The target is a DUF427 domain-containing protein, or possibly one domain of it.

Target sequence: MAIAKWNGVVLAESESVKEIEGNLYFPPESVNKEYLRESDTRSTCPWKGLAHYFDIVVNGEDNNDAAWSYPEPKEAAKEITGHFAFWKGVEVIP

Starting nanobody, numbered sequentially along the chain: QVQLVETGGGLVQPGGSLRLSCTASGFTVRNWSQTWYRQAPGKQRELVAVIFFSGGGTNYTDSVRGRFTISRDNTKNMVYLQMNSLKPEDTAVYYCNVMFLDSWGQGTQVTVSS

Co-folded model of the target and the binder:
């Protein structure tokens, strides 16, 4: 059971995470979207594709660009379509 | 649980109007971009309109531009599609969606016929 936590709340919890390049990717349905907000930030991975970033908003406090996801990944990363990964001080417990 | 429920469809004459509603739960519509799609019989699902998370900007597929307006009510957590000057080619099942939702709801049927 992997868990992602920040600022006193559970952002995601799943037994079905995927690990790629040292990051745990949580299935989209396991992520509490009430704590997420879209961001304009993008990055491109040569083999995963275009990443979208998200802010984490808990009790009026923001952790900007602290999550990312590949909504339309390249074929090699198809298994993590729509999965979320966390960084920037988010506690990720495998 | 995330849920998007479409309502407001019906039978309307050409030139008529309908307003579709999308009720969201499990996330805040203000924080996410929402889209309307439609699927006509025998055709692939196509994008109709998008409302962006930032600034409330919108965009439309060419065939509906100037006739359809996407909007949202952040206090009711709802998204709307106002459809004016309806044509027979607008007949379809209409769906609302958000990027993290990988399944489709029931949709709402819009039929434009004399």
């Amino acid at each position: 059971m992997a868990i992602a936590k920040w600022n006193g709340v559970v952002l995601a919890e799943s037994e079905s995470v995927k690990e790629i390049e040292g990051n745990l990717y949580f299935p989209p349905e396991s992520v509490n979207k009430e704590y997420l907000r879209e961001s304009d930030t993008r990055s491109t991975c040569p083999w995963k594709g275009l990443a979208h970033y998200f802010d984490i908003v808990v009790n009026g406090e923001d952790n900007n660009d602290a999550a990312w996801s590949y909504p339309e990944p390249k074929e090699a990363a198809k298994e993590i379509t729509g999965h979320f990964a966390f960084w920037k001080g988010v506690e990720v417990i495998p | 649980q995330v849920q998007l429920v479409e309502t407001g469809g019906g039978l309307v004459q050409p030139g008529g109007s309908l307003r579709l509603s999308c009720t969201a739960s499990g996330f805040t519509v203000r924080n996410w971009s929402q889209t309307w799609y439609r699927q006509a019989p025998g055709k692939q699902r196509e994008l109709v309109a998008v409302i962006f998370f930032s600034g409330g900007g919108t965009n439309y597929t060419d065939s509906v531009r100037g006739r359809f307006t996407i909007s949202r009510d952040n206090t009711k957590n709802m998204v709307y599609l106002q459809m004016n000057s309806l044509k027979p080619e607008d007949t379809a099942v209409y769906y609302c969606n958000v990027m993290f939702l990988d399944s489709w709801g029931q949709g709402t049927q819009v039929t434009v016929s004399s």

Every structure and outcome here comes from computational prediction, and no affinity was measured.

## Trial 1: F53Y/M99I

The starting nanobody served as the reference, meaning the best design so far. It could not be placed reliably on the target, so its F53 (CDR2) and M99 (CDR3) had no known partners. F53Y/M99I was predicted to destabilize the complex. Adding a hydroxyl and a branched side chain left the placement uncertain, with no contacts to explain the loss.

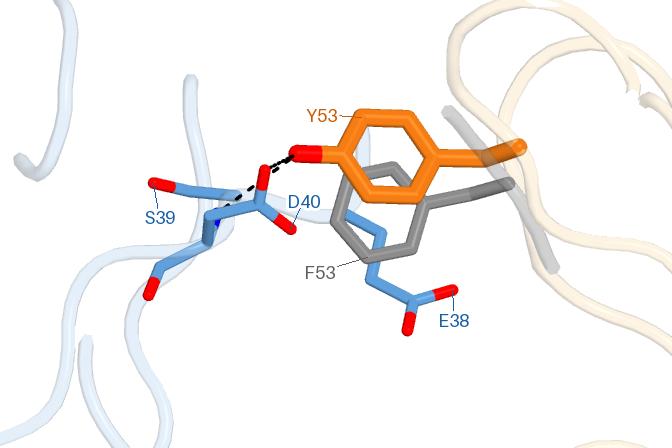
F53Y near target E38, S39 and D40, with the old side chain gray, the new one orange and target residues blue. In every panel, a dashed line is a polar contact in that particular model; some don't hold up in repeat predictions, and the text doesn't count them.

## Trial 2: W32Q

W32Q exchanged a large aromatic residue in CDR1, with no assignable contacts, for a smaller polar one. The prediction was a less stable complex, still without a defined binding mode. Losing the indole's broad nonpolar surface may have been the cost.

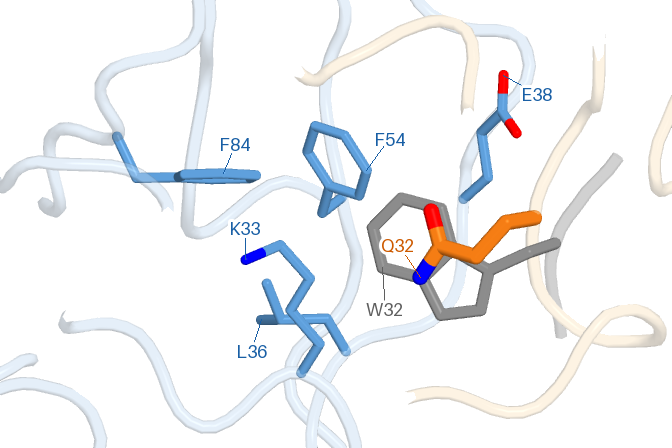
W32Q with target K33, L36, E38, F54 and F84.

## Trial 3: F52S/F53I/M99F

F52S/F53I/M99F removed two aromatic rings from CDR2 and added one to CDR3, at sites whose partners were unknown. Together the mutations were predicted to destabilize the complex. No dependable interface emerged, and their effects could not be separated.

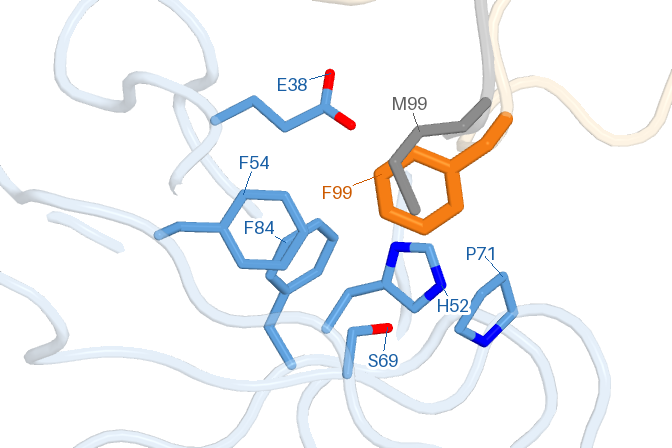
M99F with target E38, H52, F54, S69, P71 and F84.

## Trial 4: F53G/M99F

F53G/M99F paired the same CDR3 ring with a glycine in CDR2, again replacing residues without established contacts. Predicted stability fell, and the orientation stayed unresolved. Glycine can loosen a loop, but nothing singled it out as the cause.

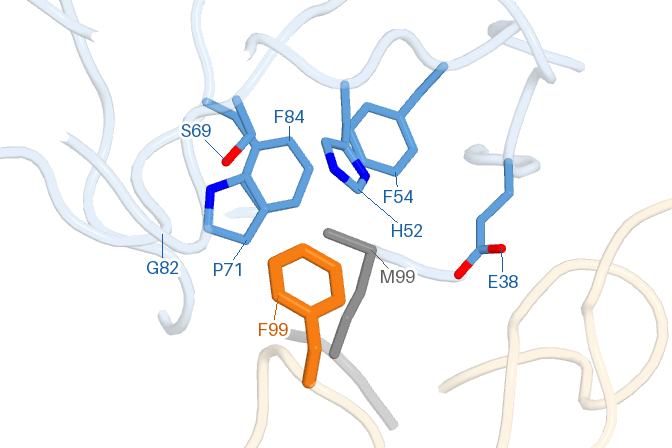
M99F among target E38, H52, F54, S69, P71, G82 and F84.

## Trial 5: S33Y/F100D

S33Y/F100D enlarged a CDR1 serine and turned a CDR3 phenylalanine into an acid. Neither original residue had a trustworthy position on the target. The pair was predicted to destabilize the complex and gave no clear docking. Added bulk or the cost of burying a charge might have been responsible.

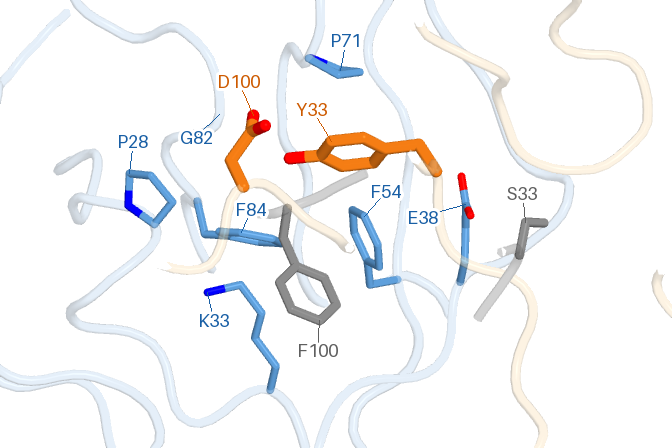
F100D and S33Y with target P28, K33, E38, F54, P71, G82 and F84.

## Trial 6: F53M/S54N/M99F

F53M/S54N/M99F altered two CDR2 neighbors and one CDR3 residue, none with identifiable partners. The modelled complex was destabilized and its geometry remained uncertain. M99F had now appeared in three losing variants, but never alone, so its own effect was unknown.

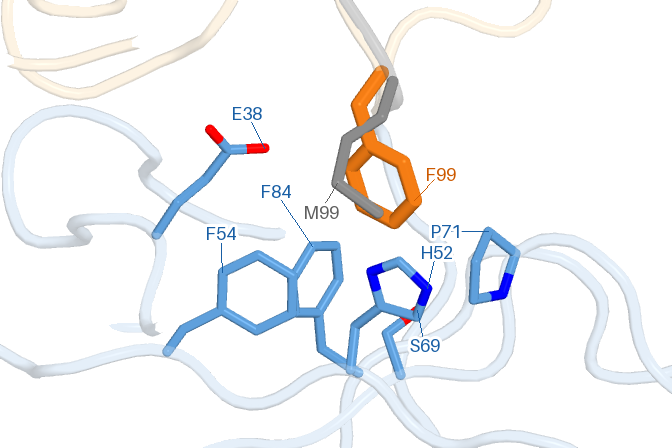
M99F beside target E38, H52, F54, S69, P71 and F84.

## Trial 7: N31L/M99L

N31L/M99L put leucine into both CDR1 and CDR3, where the old contacts were undetermined. This was predicted to destabilize the complex. The two leucines did not settle the nanobody in place, and no structural reason could be given.

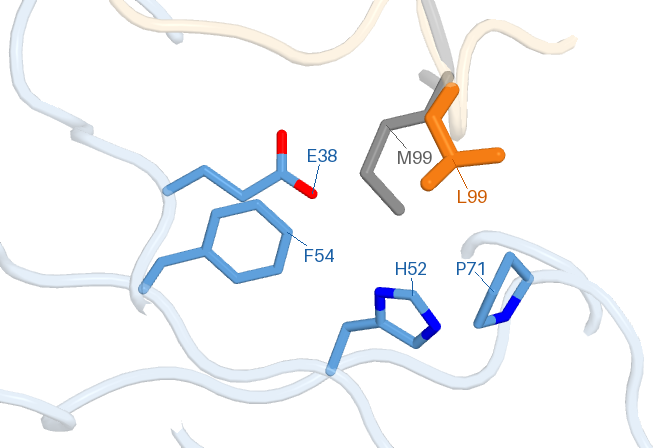
M99L with target E38, H52, F54 and P71.

## Trial 8: S54Y

S54Y replaced a small CDR2 residue of unknown role with a bulky aromatic one. The complex came out less stable in the prediction. Tyrosine is common in antibody interfaces, but here it brought no reliable contacts, and the loss went unexplained.

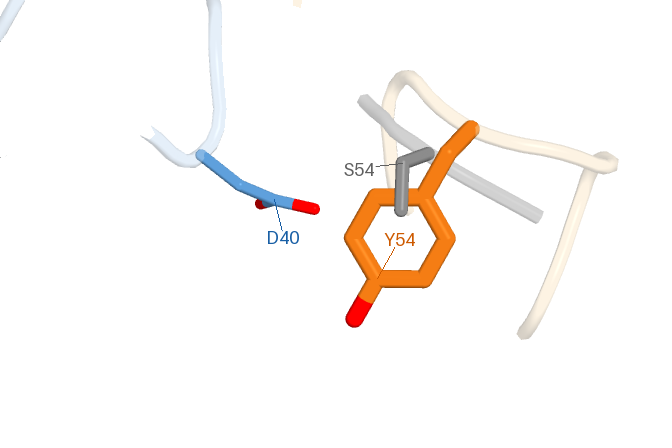
S54Y near target D40.

## Trial 9: N31Q/F53K

N31Q/F53K lengthened a CDR1 amide and put a positive charge in CDR2, at positions with no defined partners. The combination was predicted to destabilize the complex. With the binding mode still unclear, there was no telling whether the lysine met an acid on the target.

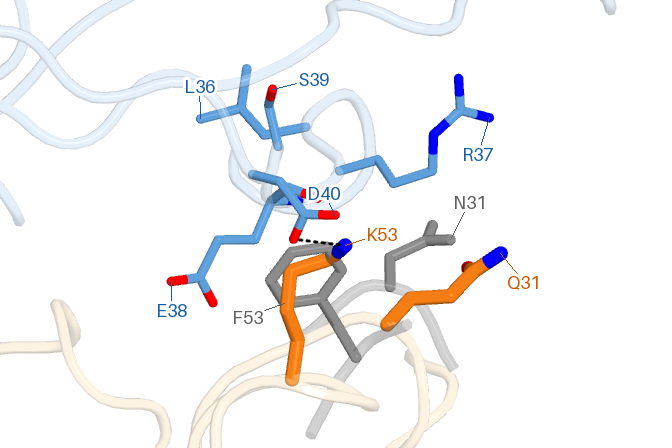
F53K and N31Q along target L36, R37, E38, S39 and D40.

## Trial 10: S33H

S33H changed only the CDR1 serine, whose contacts were unresolved. Histidine lowered the predicted stability and yielded no credible placement. Like the earlier tyrosine, its ring may have been too large for the site.

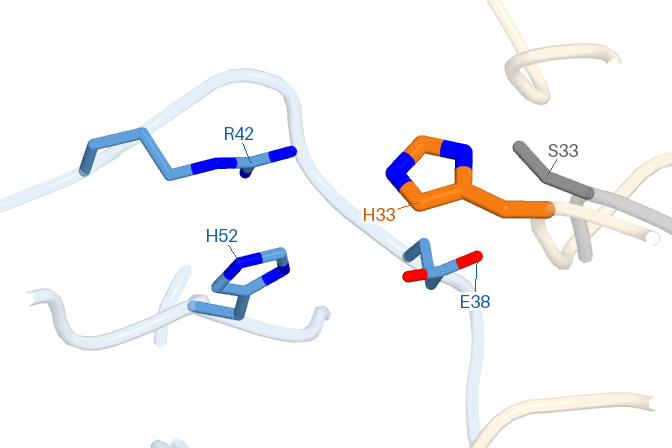
S33H with target E38, R42 and H52.

## Trial 11: S33N

S33N made a more modest change to the same unplaced serine. It was predicted to destabilize the complex, and the interface stayed undefined. Asparagine can also form hydrogen bonds, so serine's size or hydroxyl geometry probably mattered more than polarity alone.

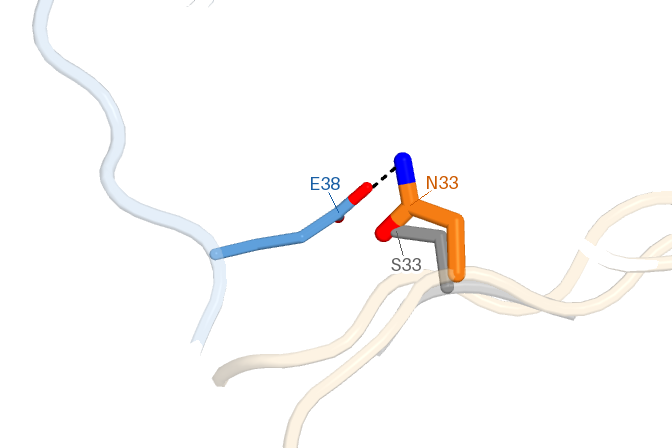
S33N near target E38.

## Trial 12: T28P

T28P introduced proline into CDR1 in place of a threonine with no known contacts. It was predicted to stabilize the complex and became the reference. The nanobody now had a defined position, in which its P28 only grazed target K33 and E34. So little contact suggested an indirect benefit: proline restricts the backbone and may have held CDR1 in a suitable shape.

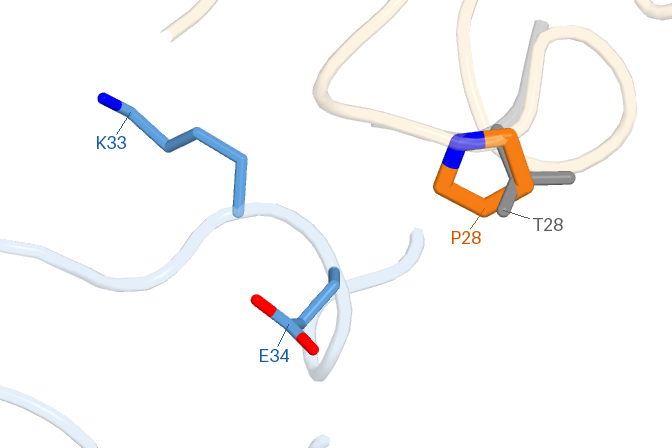
T28P beside target K33 and E34.

## Trial 13: F27Q/S33A/F53N

F27Q/S33A/F53N changed three interface residues. Binder F27 lay against target K33, binder S33 hydrogen-bonded to target E38 through both backbone and side chain, and binder F53 covered target E38, S39 and D40.

The predicted destabilization was large, and the defined binding mode vanished. Two rings and a bonding hydroxyl went at once, so any could have contributed. The bonds to target E38 did offer a possible reason why earlier replacements of that serine had fared poorly.

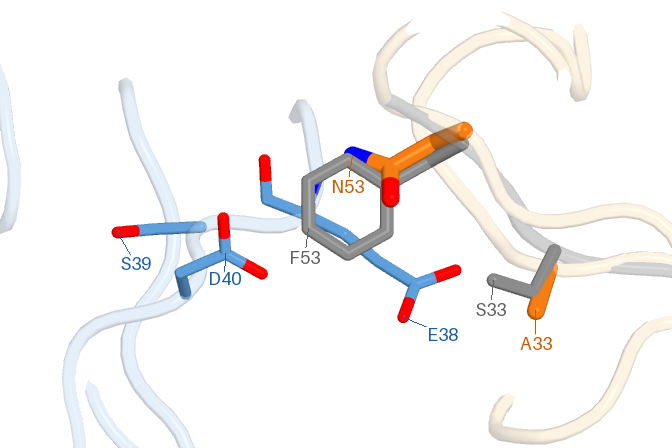
F53N and S33A near target E38, S39 and D40, with the variant laid onto the earlier design's pose.

## Trial 14: N31W/F53A/S54I

N31W/F53A/S54I redistributed bulk across CDR1 and CDR2. Binder N31 hydrogen-bonded to the backbone of target L36, rested on R37 and made a backbone-to-backbone bond with E38. Binder F53 spanned target E38 to D40, while binder S54 just brushed D40.

The trio was predicted to stabilize the complex and was carried forward. Binder W31 gave up the bond to target L36 but kept the one to E38, and lay against Y35, R37 and V57. Binder A53 retained contact with target E38, while I54 took over S39 and D40. Broader nonpolar contact plausibly helped, although no mutation was tested alone. The ring at binder position 53 was evidently dispensable in this combination.

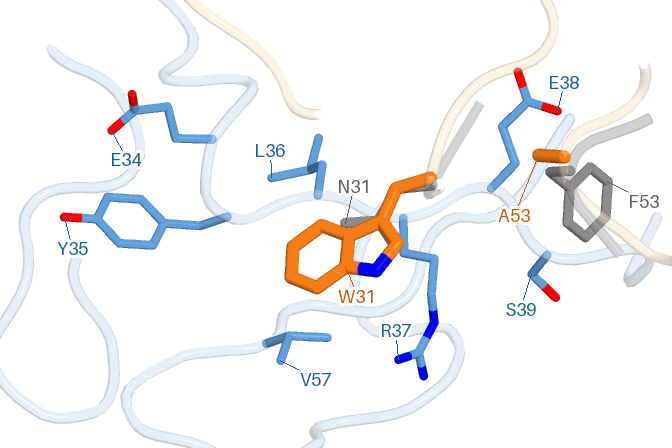
N31W and F53A with target E34, Y35, L36, R37, E38, S39 and V57.

## Trial 15: F27G/A53S

F27G/A53S removed the binder ring resting on target K33 and added a hydroxyl to the alanine touching target E38. This was predicted to destabilize the complex severely, and the nanobody could no longer be placed reliably. Both large losses had replaced binder F27, making it the likelier cause, though not an isolated one. Its ring may both cover the lysine's hydrocarbon stem and support CDR1.

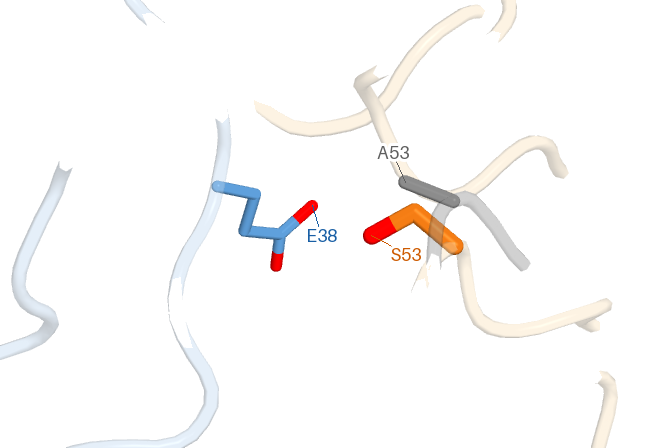
A53S near target E38.

## Trial 16: M99Y/L101S

M99Y/L101S changed two CDR3 residues. Binder M99 sat against target F54 and P71, whereas binder L101 had no persistent contact.

A large stabilization was predicted, and this variant became the reference. Binder Y99 nestled among target F54, S69, P71, G82 and F84, hydrogen-bonding to S69 and, through its backbone, to K33. Binder S101 stayed off the interface. Elsewhere, binder G26 and W32 gained hydrogen bonds to the backbones of target E34 and K33, respectively. Binder F100 traded contact with target K33 for target P28, and binder W31 lost target Y35.

Tyrosine probably suited this largely nonpolar patch by supplying both a ring and a hydroxyl, although L101S may have helped indirectly. The earlier isoleucine, leucine and phenylalanine lacked that hydroxyl, but came with other mutations and without T28P, so they made weak comparisons.

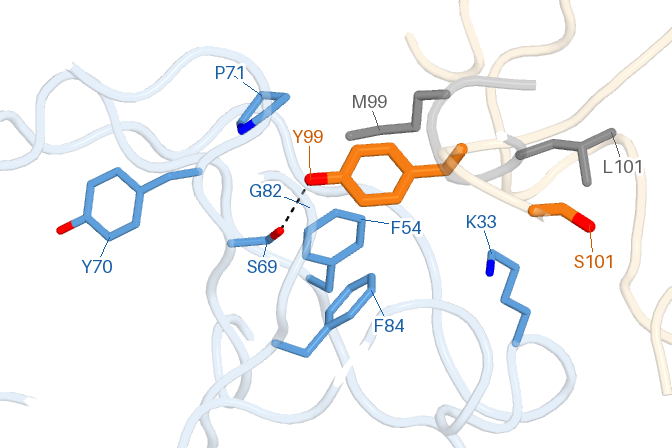
M99Y and L101S with target K33, F54, S69, Y70, P71, G82 and F84.

## Trial 17: Q34M/A53S

Q34M/A53S changed binder Q34, which had no lasting target contact, and binder A53, which touched target E38. The pair was predicted to stabilize the complex and was kept. Binder S53 hydrogen-bonded to target E38, while binder M34 made no regular contact. Binder W31 gained target L36, and binder G26 lost its bond to target E34.

A second hydroxyl beside the glutamate was a plausible benefit, though methionine might have improved the nanobody's internal packing. Serine being tolerated here also strengthened the suspicion against F27G in trial 15.

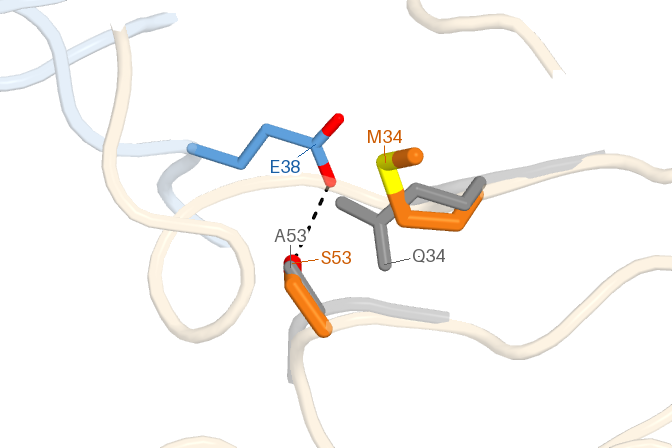
A53S and Q34M, with target E38 drawn.

## What the predictions favor

The trial 17 design was the best overall, with a confidently modelled interface and far greater predicted stability than the start. It carried T28P/N31W/Q34M/F53S/S54I/M99Y/L101S.

Final sequence: QVQLVETGGGLVQPGGSLRLSCTASGFPVRWWSMTWYRQAPGKQRELVAVIFSIGGGTNYTDSVRGRFTISRDNTKNMVYLQMNSLKPEDTAVYYCNVYFSDSWGQGTQVTVSS

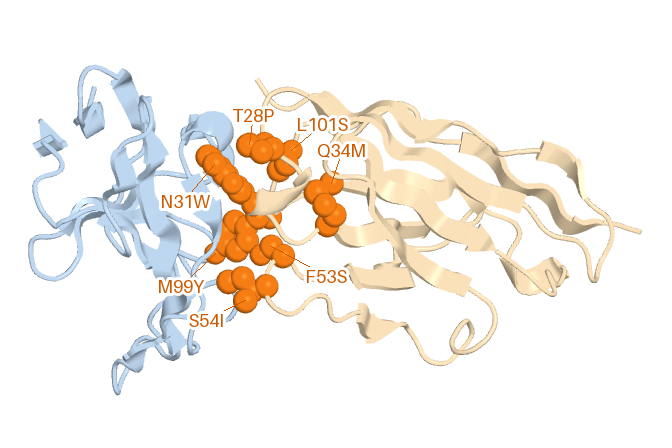
The whole final complex, with the target pale blue, the binder pale orange and side chains that differ from the start as orange spheres.

The predictions favor small hydroxyl side chains facing target E38, supplied by binder S33 and S53, alongside a backbone bond from binder W31. They favor aromatic residues over the neighboring surfaces: binder W31 on target L36, R37 and V57, and binder W32 across target K33, L36, E38, F54 and F84. In CDR3, they favor Y99 reaching target S69 over the F54/P71/F84 patch, with binder F100 on target P28, P71, T81 and G82. Binder F27 and V98 cover target K33, binder I54 covers target S39 and D40, and proline at binder position 28 probably steadies CDR1.

The predictions argue against enlarging binder S33 or swapping W32 for a smaller polar residue and, less directly, against removing the rings of binder F27 and F100. Binder D102 remained close to the like-charged target E29, a possible repulsion that no trial tested.